# Mutating a minibinder against a DUF1822 family protein

A tyrosine sat on an exposed strand of the target, a DUF1822 family protein, where a 68-residue minibinder paired a strand of its own. Every structure and binding outcome here was computed rather than measured.

Target sequence: MATKQISLNTEQMPDFQQWKAANDSDFSLWDYLAGVANLEIALAFTKLLLPDFREHEGGIFLKEAFNLSIYEQWKNQLGNQLTEIEKVMNHQHLDDLLPGVENVGIENLFYLGQTMAQLWQSRLKFLYPQRNFQVLCYRETDTVVITFYQLELE

Starting binder, the first lead: SYKDYVSEKEFKAIAKNVAELVKNGPEELMIVTSEPLPLYMDLSELDANDPEGIEAYVNSFIVEAAEQ

The two are predicted to dock like this:
């Protein structure tokens, strides 16, 4: 009944496969990074995988995505439904954030989303140990969505 | 039962999100709960018009995932 985290499918990483074909059969992802990595891009990815957060009026939001005007608009529509405000404001479509889904496929994009969801929960729990979060990641036909929200304390 | 592993509030939130996604079309879903407990769910066989079936699925899934 319970399924498992999907695995990264390196056979559907065509640039990695091109490098691997030009090298030995034991060519690894770390070998690939040594050949192609951009260190500034790698540093930027640390903020995607382990993002900064901002607290506003008890809500926890992605710092990179938070906008006060947008928060006020959602608060006007949703009232004090903090969980629902967080859910809508923290949601990200991974295909909008990163190009290349046509090359690596939706399954690999979902792998990235699942990995991010675990890392985001770990980071939230470390920073806000008295709060309860759920991190949600789901796959649609052409995108992967990730978001998080707090559950109300009783 | 799910109560050994997650709170009722967590369970209800998971069930609500599953019901919303089933209504909008079958997809694969992952939720990481606050424990944490990662739940990797395939929603393709669930019926949006059967909320009790959805809750039964989520309950059984939480138990199986937690006891692995």

## Design 1: Leu29 to alanine

Alanine in place of Leu29 was likely a wash, and was not kept. On the binder's first strand, leucine had touched target Leu136, while alanine touched target Tyr138. The larger side chain seemed dispensable.

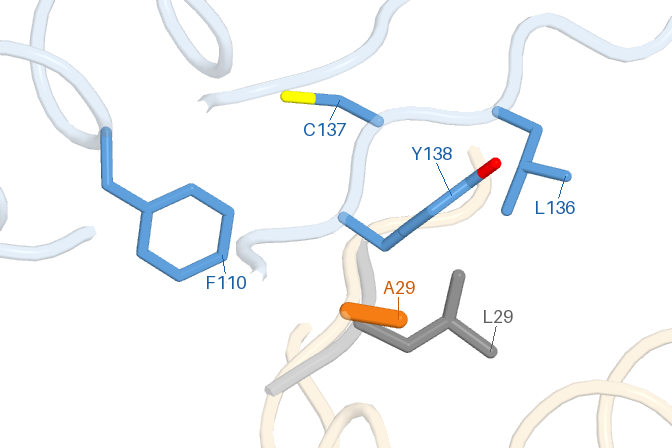
Alanine (orange) in place of Leu29 (gray), with target Leu136 and Tyr138 (blue). Throughout, dashed lines are the polar contacts of just the one model drawn; the discussion ignores those that don't recur across predictions.

## Design 2: Phe61 to valine

Valine in place of Phe61 sent predicted binding sharply up, making this the current lead. On the second helix, phenylalanine had rested against target Met1 and Ala2; valine reached only Ala2. Binder Glu27 and Tyr40 gained backbone hydrogen bonds to target Arg139 and Thr3, respectively, so removing the ring may have let the binder settle better.

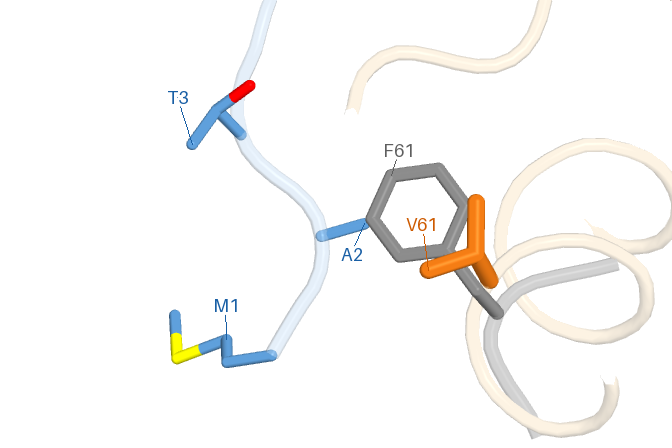
Valine in place of Phe61, with target Met1, Ala2 and Thr3.

## Design 3: Leu29 to alanine, Pro36 to glycine

Alanine in place of Leu29 with glycine in place of Pro36 had a favorable predicted effect, and both were kept. Ala29 retained target Tyr138 but lost Leu136. On the second strand, glycine only grazed target Gln121, as proline had. These contacts explained little, and neither mutation could take sole credit.

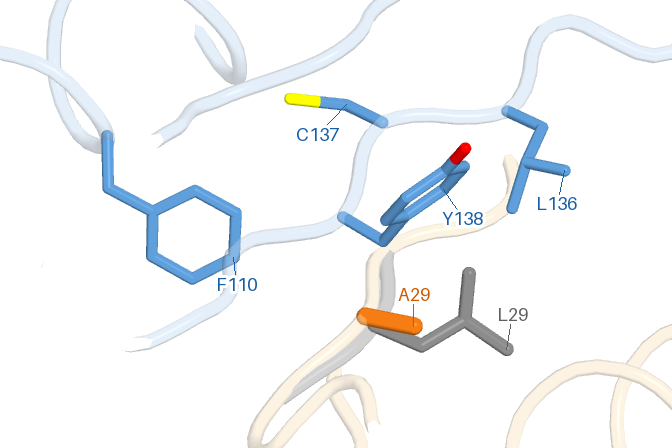
Alanine in place of Leu29, with target Leu136 and Tyr138.

## Design 4: Leu21 to phenylalanine

Phenylalanine in place of Leu21 made the binder less sticky in the prediction. This first-helix position added target Leu136 to its Tyr138 contact, but binder Ile31 lost target Gln134. The rigid ring may have disturbed neighboring packing.

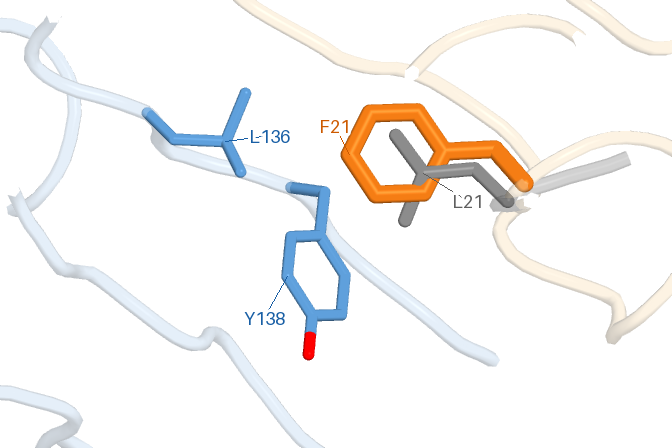
Phenylalanine in place of Leu21, with target Leu136 and Tyr138.

## Design 5: Ala29 to tryptophan, Val32 to leucine

Tryptophan in place of Ala29 with leucine in place of Val32 was likely a major setback. Trp29 touched target Leu136 as well as Tyr138. Along the same strand, Leu32 kept valine's packing but lost a backbone hydrogen bond to target Gln121. Added bulk may have strained the strand pairing.

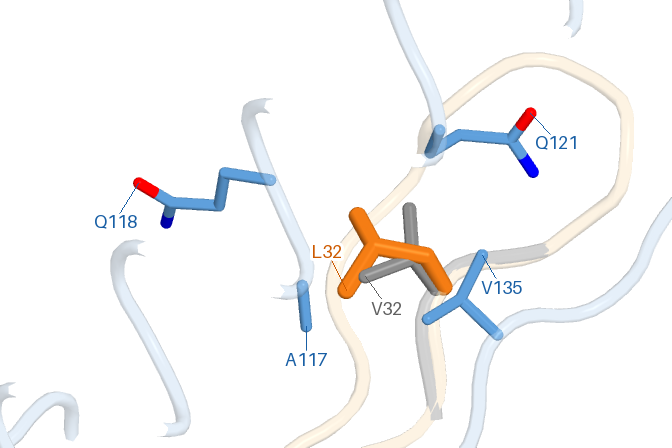
Leucine in place of Val32, with target Ala117, Gln118 and Gln121.

## Design 6: Pro26 to asparagine, Met41 to glutamine

Asparagine in place of Pro26 and glutamine in place of Met41 left predicted binding level with the current lead, which stood. Loop residue 26 traded contact with target Glu140 for a hydrogen bond to the Arg139 backbone, while second-strand residue 41 lost its bond to target Thr3. Gains and losses perhaps canceled.

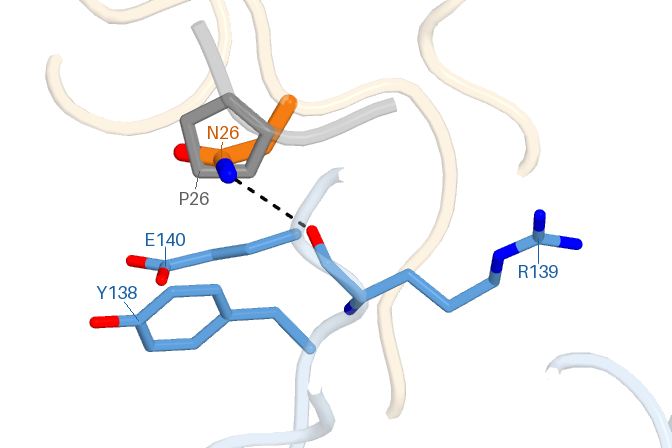
Asparagine in place of Pro26, with target Tyr138, Arg139 and Glu140.

## Design 7: Lys9 to methionine, Glu28 to aspartate

Methionine in place of Lys9 with aspartate in place of Glu28 was neutral for predicted binding. On the first helix, Met9 swapped a salt bridge with target Glu154 for contact with Glu152. On the first strand, Asp28, shorter but still negative, preserved the salt bridge to target Arg139.

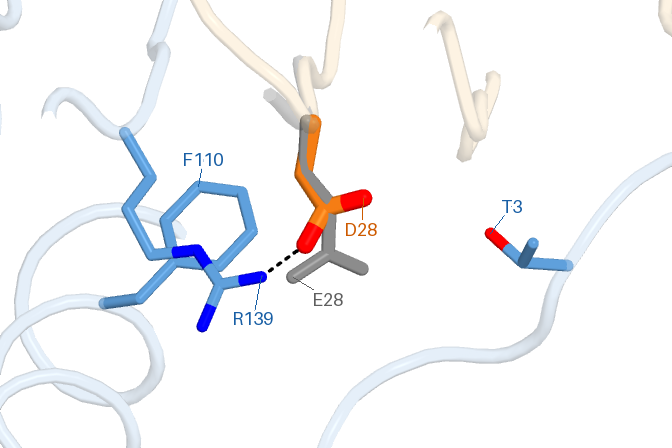
Aspartate in place of Glu28, with target Phe110 and Arg139.

## Design 8: Lys16 to asparagine

Asparagine in place of Lys16 left the modeled binder about as sticky as before. This first-helix lysine had only brushed target Glu84, and asparagine found no lasting partner, so there was probably little to lose.

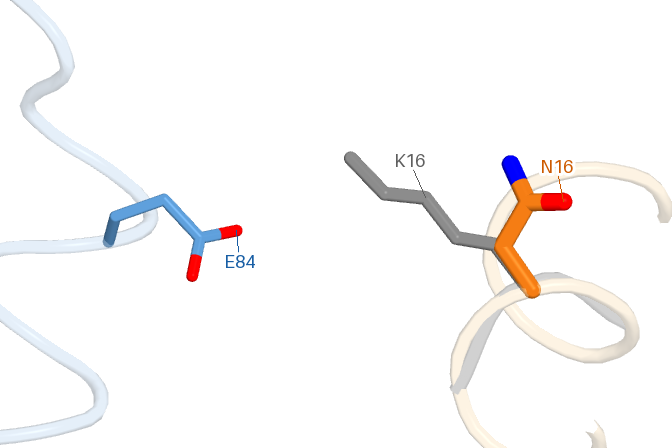
Asparagine in place of Lys16, with target Glu84.

## Design 9: Glu20 to tyrosine, Ile31 to methionine

Tyrosine in place of Glu20 with methionine in place of Ile31 was likely a setback. Uncharged Tyr20 gave up the first helix's salt bridge to target Lys87, while Met31 kept isoleucine's contacts with target Gln134 and Leu136. Losing either the charge pair or a strand-favoring branched residue could have hurt.

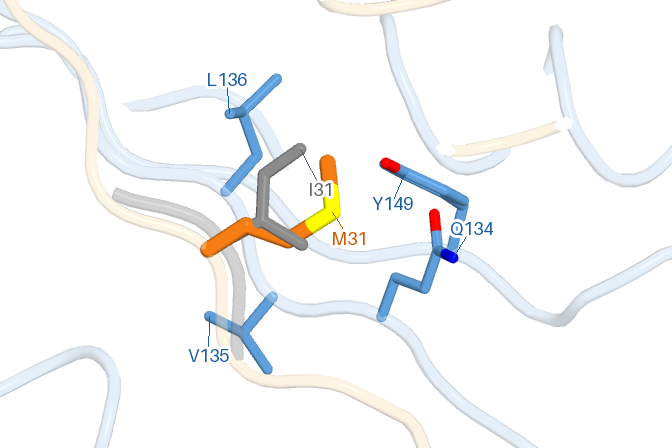
Methionine in place of Ile31, with target Gln134 and Leu136.

## Design 10: Glu64 to serine

Serine in place of Glu64 kept predicted binding flat against the current lead. The second-helix glutamate had scarcely reached target Ala2, and serine made no consistent contact, suggesting a peripheral position.

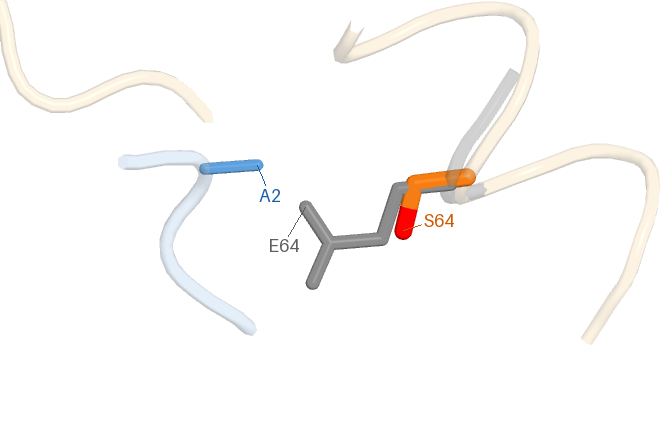
Serine in place of Glu64, with target Ala2.

## Design 11: Ile14 to threonine, Asn17 to tyrosine

Threonine in place of Ile14 with tyrosine in place of Asn17 favored predicted binding, and this first-helix pair joined the current lead. Threonine, which carries a hydroxyl, hydrogen-bonded to target Gln134, which isoleucine had only skimmed. Asn17 had hydrogen-bonded to target Lys87 and Tyr149; the broader tyrosine lay against both and bonded to target Glu84. Either mutation could have contributed.

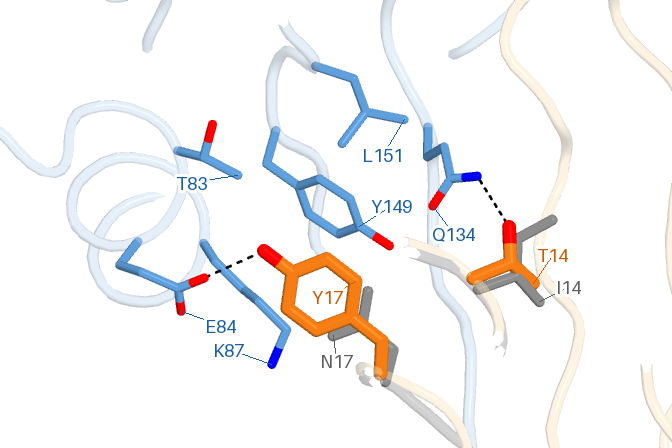
Threonine and tyrosine in place of Ile14 and Asn17, with target Glu84, Lys87, Gln134 and Tyr149.

## Design 12: Ala29 to tryptophan

Tryptophan in place of Ala29 rendered the modeled binder far less sticky. It again reached target Leu136 alongside Tyr138, but binder Lys16 and Tyr17 lost their bonds to target Glu84. A spot that accepted alanine or leucine apparently could not fit this ring without shifting the first helix.

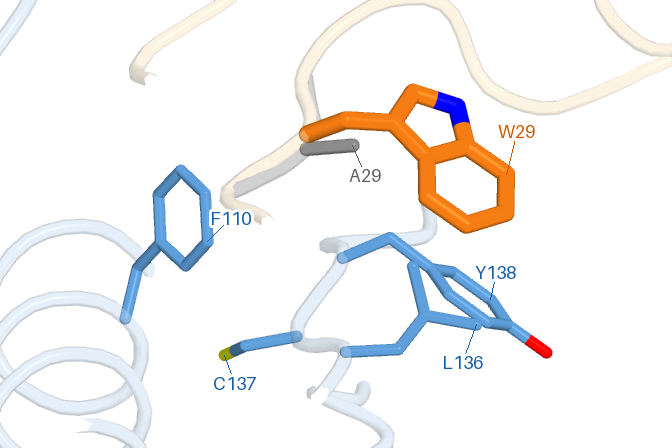
Tryptophan in place of Ala29, with target Leu136 and Tyr138.

## Design 13: Met30 to valine, Val32 to phenylalanine

Valine in place of Met30 with phenylalanine in place of Val32 was likely a wash. Val30 lost target Ala117 and Gln118 and gained packing against Cys137, while Phe32 kept valine's partners. Both held their backbone bonds to the target strand, which may have mattered more than size.

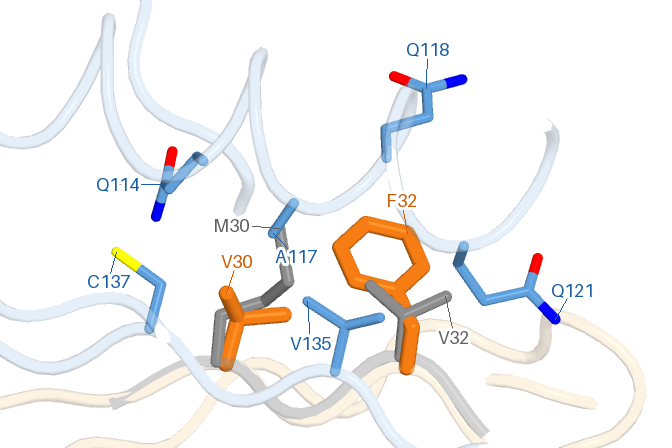
Valine and phenylalanine in place of Met30 and Val32, with target Gln114, Ala117, Gln118 and Gln121.

## Design 14: Met30 to leucine

Leucine in place of Met30 left predicted binding about even with the current lead. It kept target Gln114 and the backbone bond to Cys137. Methionine's longer reach to target Ala117 and Gln118 appeared optional.

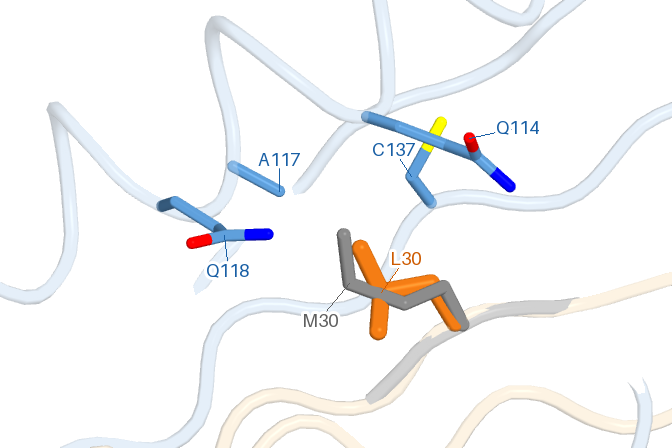
Leucine in place of Met30, with target Gln114 and Cys137.

## Design 15: Ala13 to isoleucine, Ala29 to tyrosine

Isoleucine in place of Ala13 with tyrosine in place of Ala29 had a strongly unfavorable predicted effect. First-helix residue 13 still touched target Leu151, but binder Lys9 and Glu10 lost target Leu153. Tyr29 added target Leu136 to Tyr138, as tryptophan had, suggesting similar crowding, though Ile13 may have contributed.

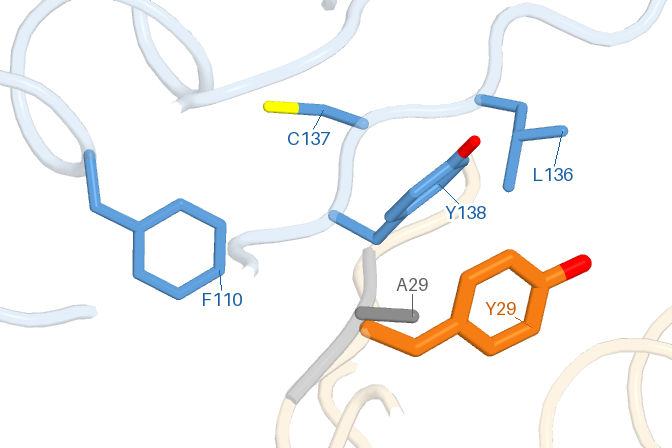
Tyrosine in place of Ala29, with target Leu136 and Tyr138.

## Design 16: Tyr17 to aspartate

Aspartate in place of Tyr17 made the modeled binder less sticky. It formed a salt bridge with target Lys87 and a hydrogen bond with Tyr149, but surrendered the ring's packing and the bond to target Glu84. Covering this patch seemed worth more than pairing one charge.

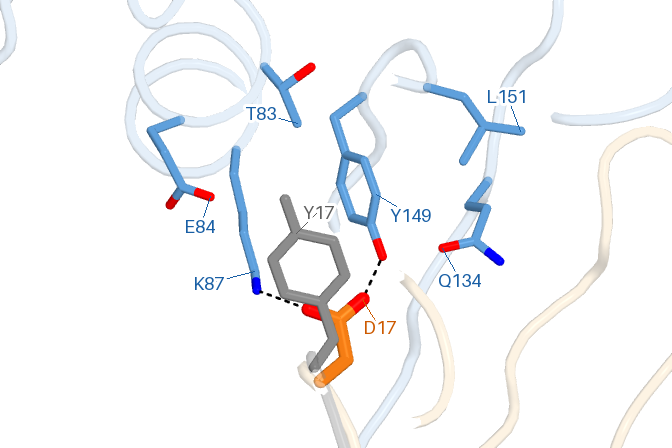
Aspartate in place of Tyr17, with target Glu84, Lys87 and Tyr149.

## Design 17: Val32 to threonine

Threonine in place of Val32 likely made little difference. Similar in shape but polar, it lost packing against target Ala117 and Gln118, perhaps compensating with new hydrogen bonds to target Gln121 and the Val135 backbone.

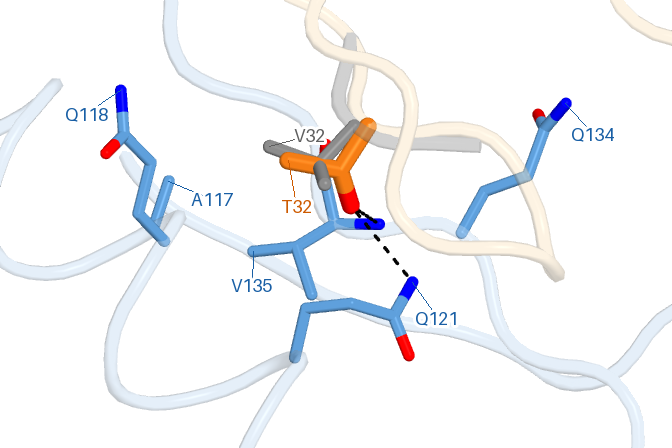
Threonine in place of Val32, with target Gln121 and Val135.

## Design 18: Lys9 to leucine

Leucine in place of Lys9 held predicted binding flat, and the current lead stood. Contacts moved from target Leu153 and Glu154 to Leu151 and Glu152, suggesting that the target's tail could accommodate varied side chains.

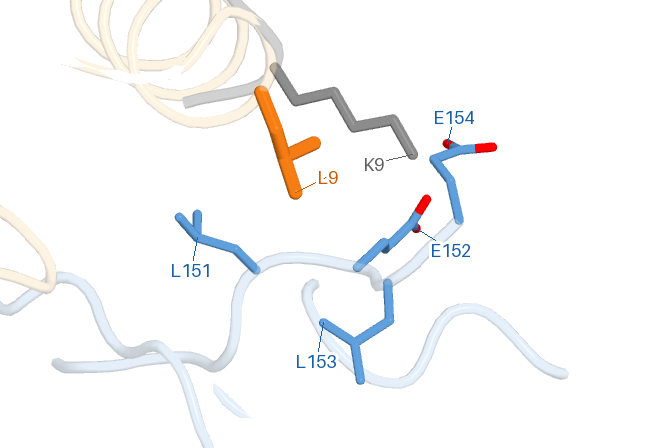
Leucine in place of Lys9, with target Leu151 through Glu154.

## What this target wants from a binder

Design 11 was best overall, with far better predicted binding than the start. It carried Thr14, Tyr17, Ala29, Gly36 and Val61.

Final sequence: SYKDYVSEKEFKATAKYVAELVKNGPEEAMIVTSEGLPLYMDLSELDANDPEGIEAYVNSVIVEAAEQ

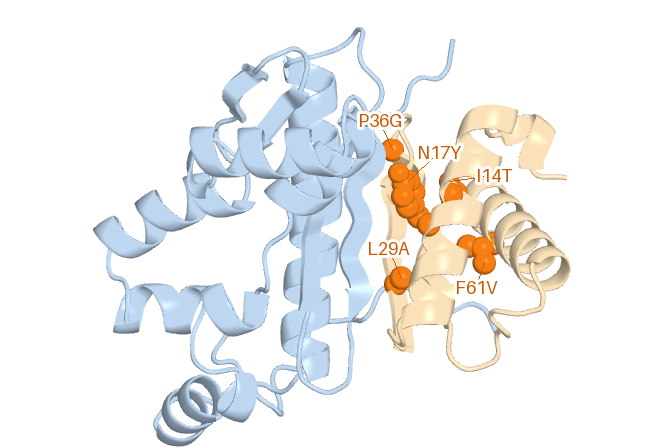
The final complex, with the target pale blue, the binder pale orange and mutated side chains as orange spheres.

The predictions favored an interface built on backbone pairing between binder residues 27 to 34 and target Phe133 to Arg139. Side chains had latitude at binder position 30 (methionine, leucine or valine) and position 32 (valine, threonine or phenylalanine). Positions 9, 16 and 64 also tolerated change.

On the binder's first helix, they favored tyrosine at 17, covering target Glu84, Lys87 and Tyr149, and leucine at 21. On the second, valine at 61 did far better than phenylalanine. Hydrogen-bonding Thr14, small Ala29 and Gly36 were each favored only as part of a pair.

The predictions argued against replacing binder Glu20 and Ile31 together with tyrosine and methionine, and against aspartate at 17 or phenylalanine at 21. Above all, they favored keeping large aromatic rings out of position 29, opposite target Tyr138, where an extra contact came with much weaker predicted binding.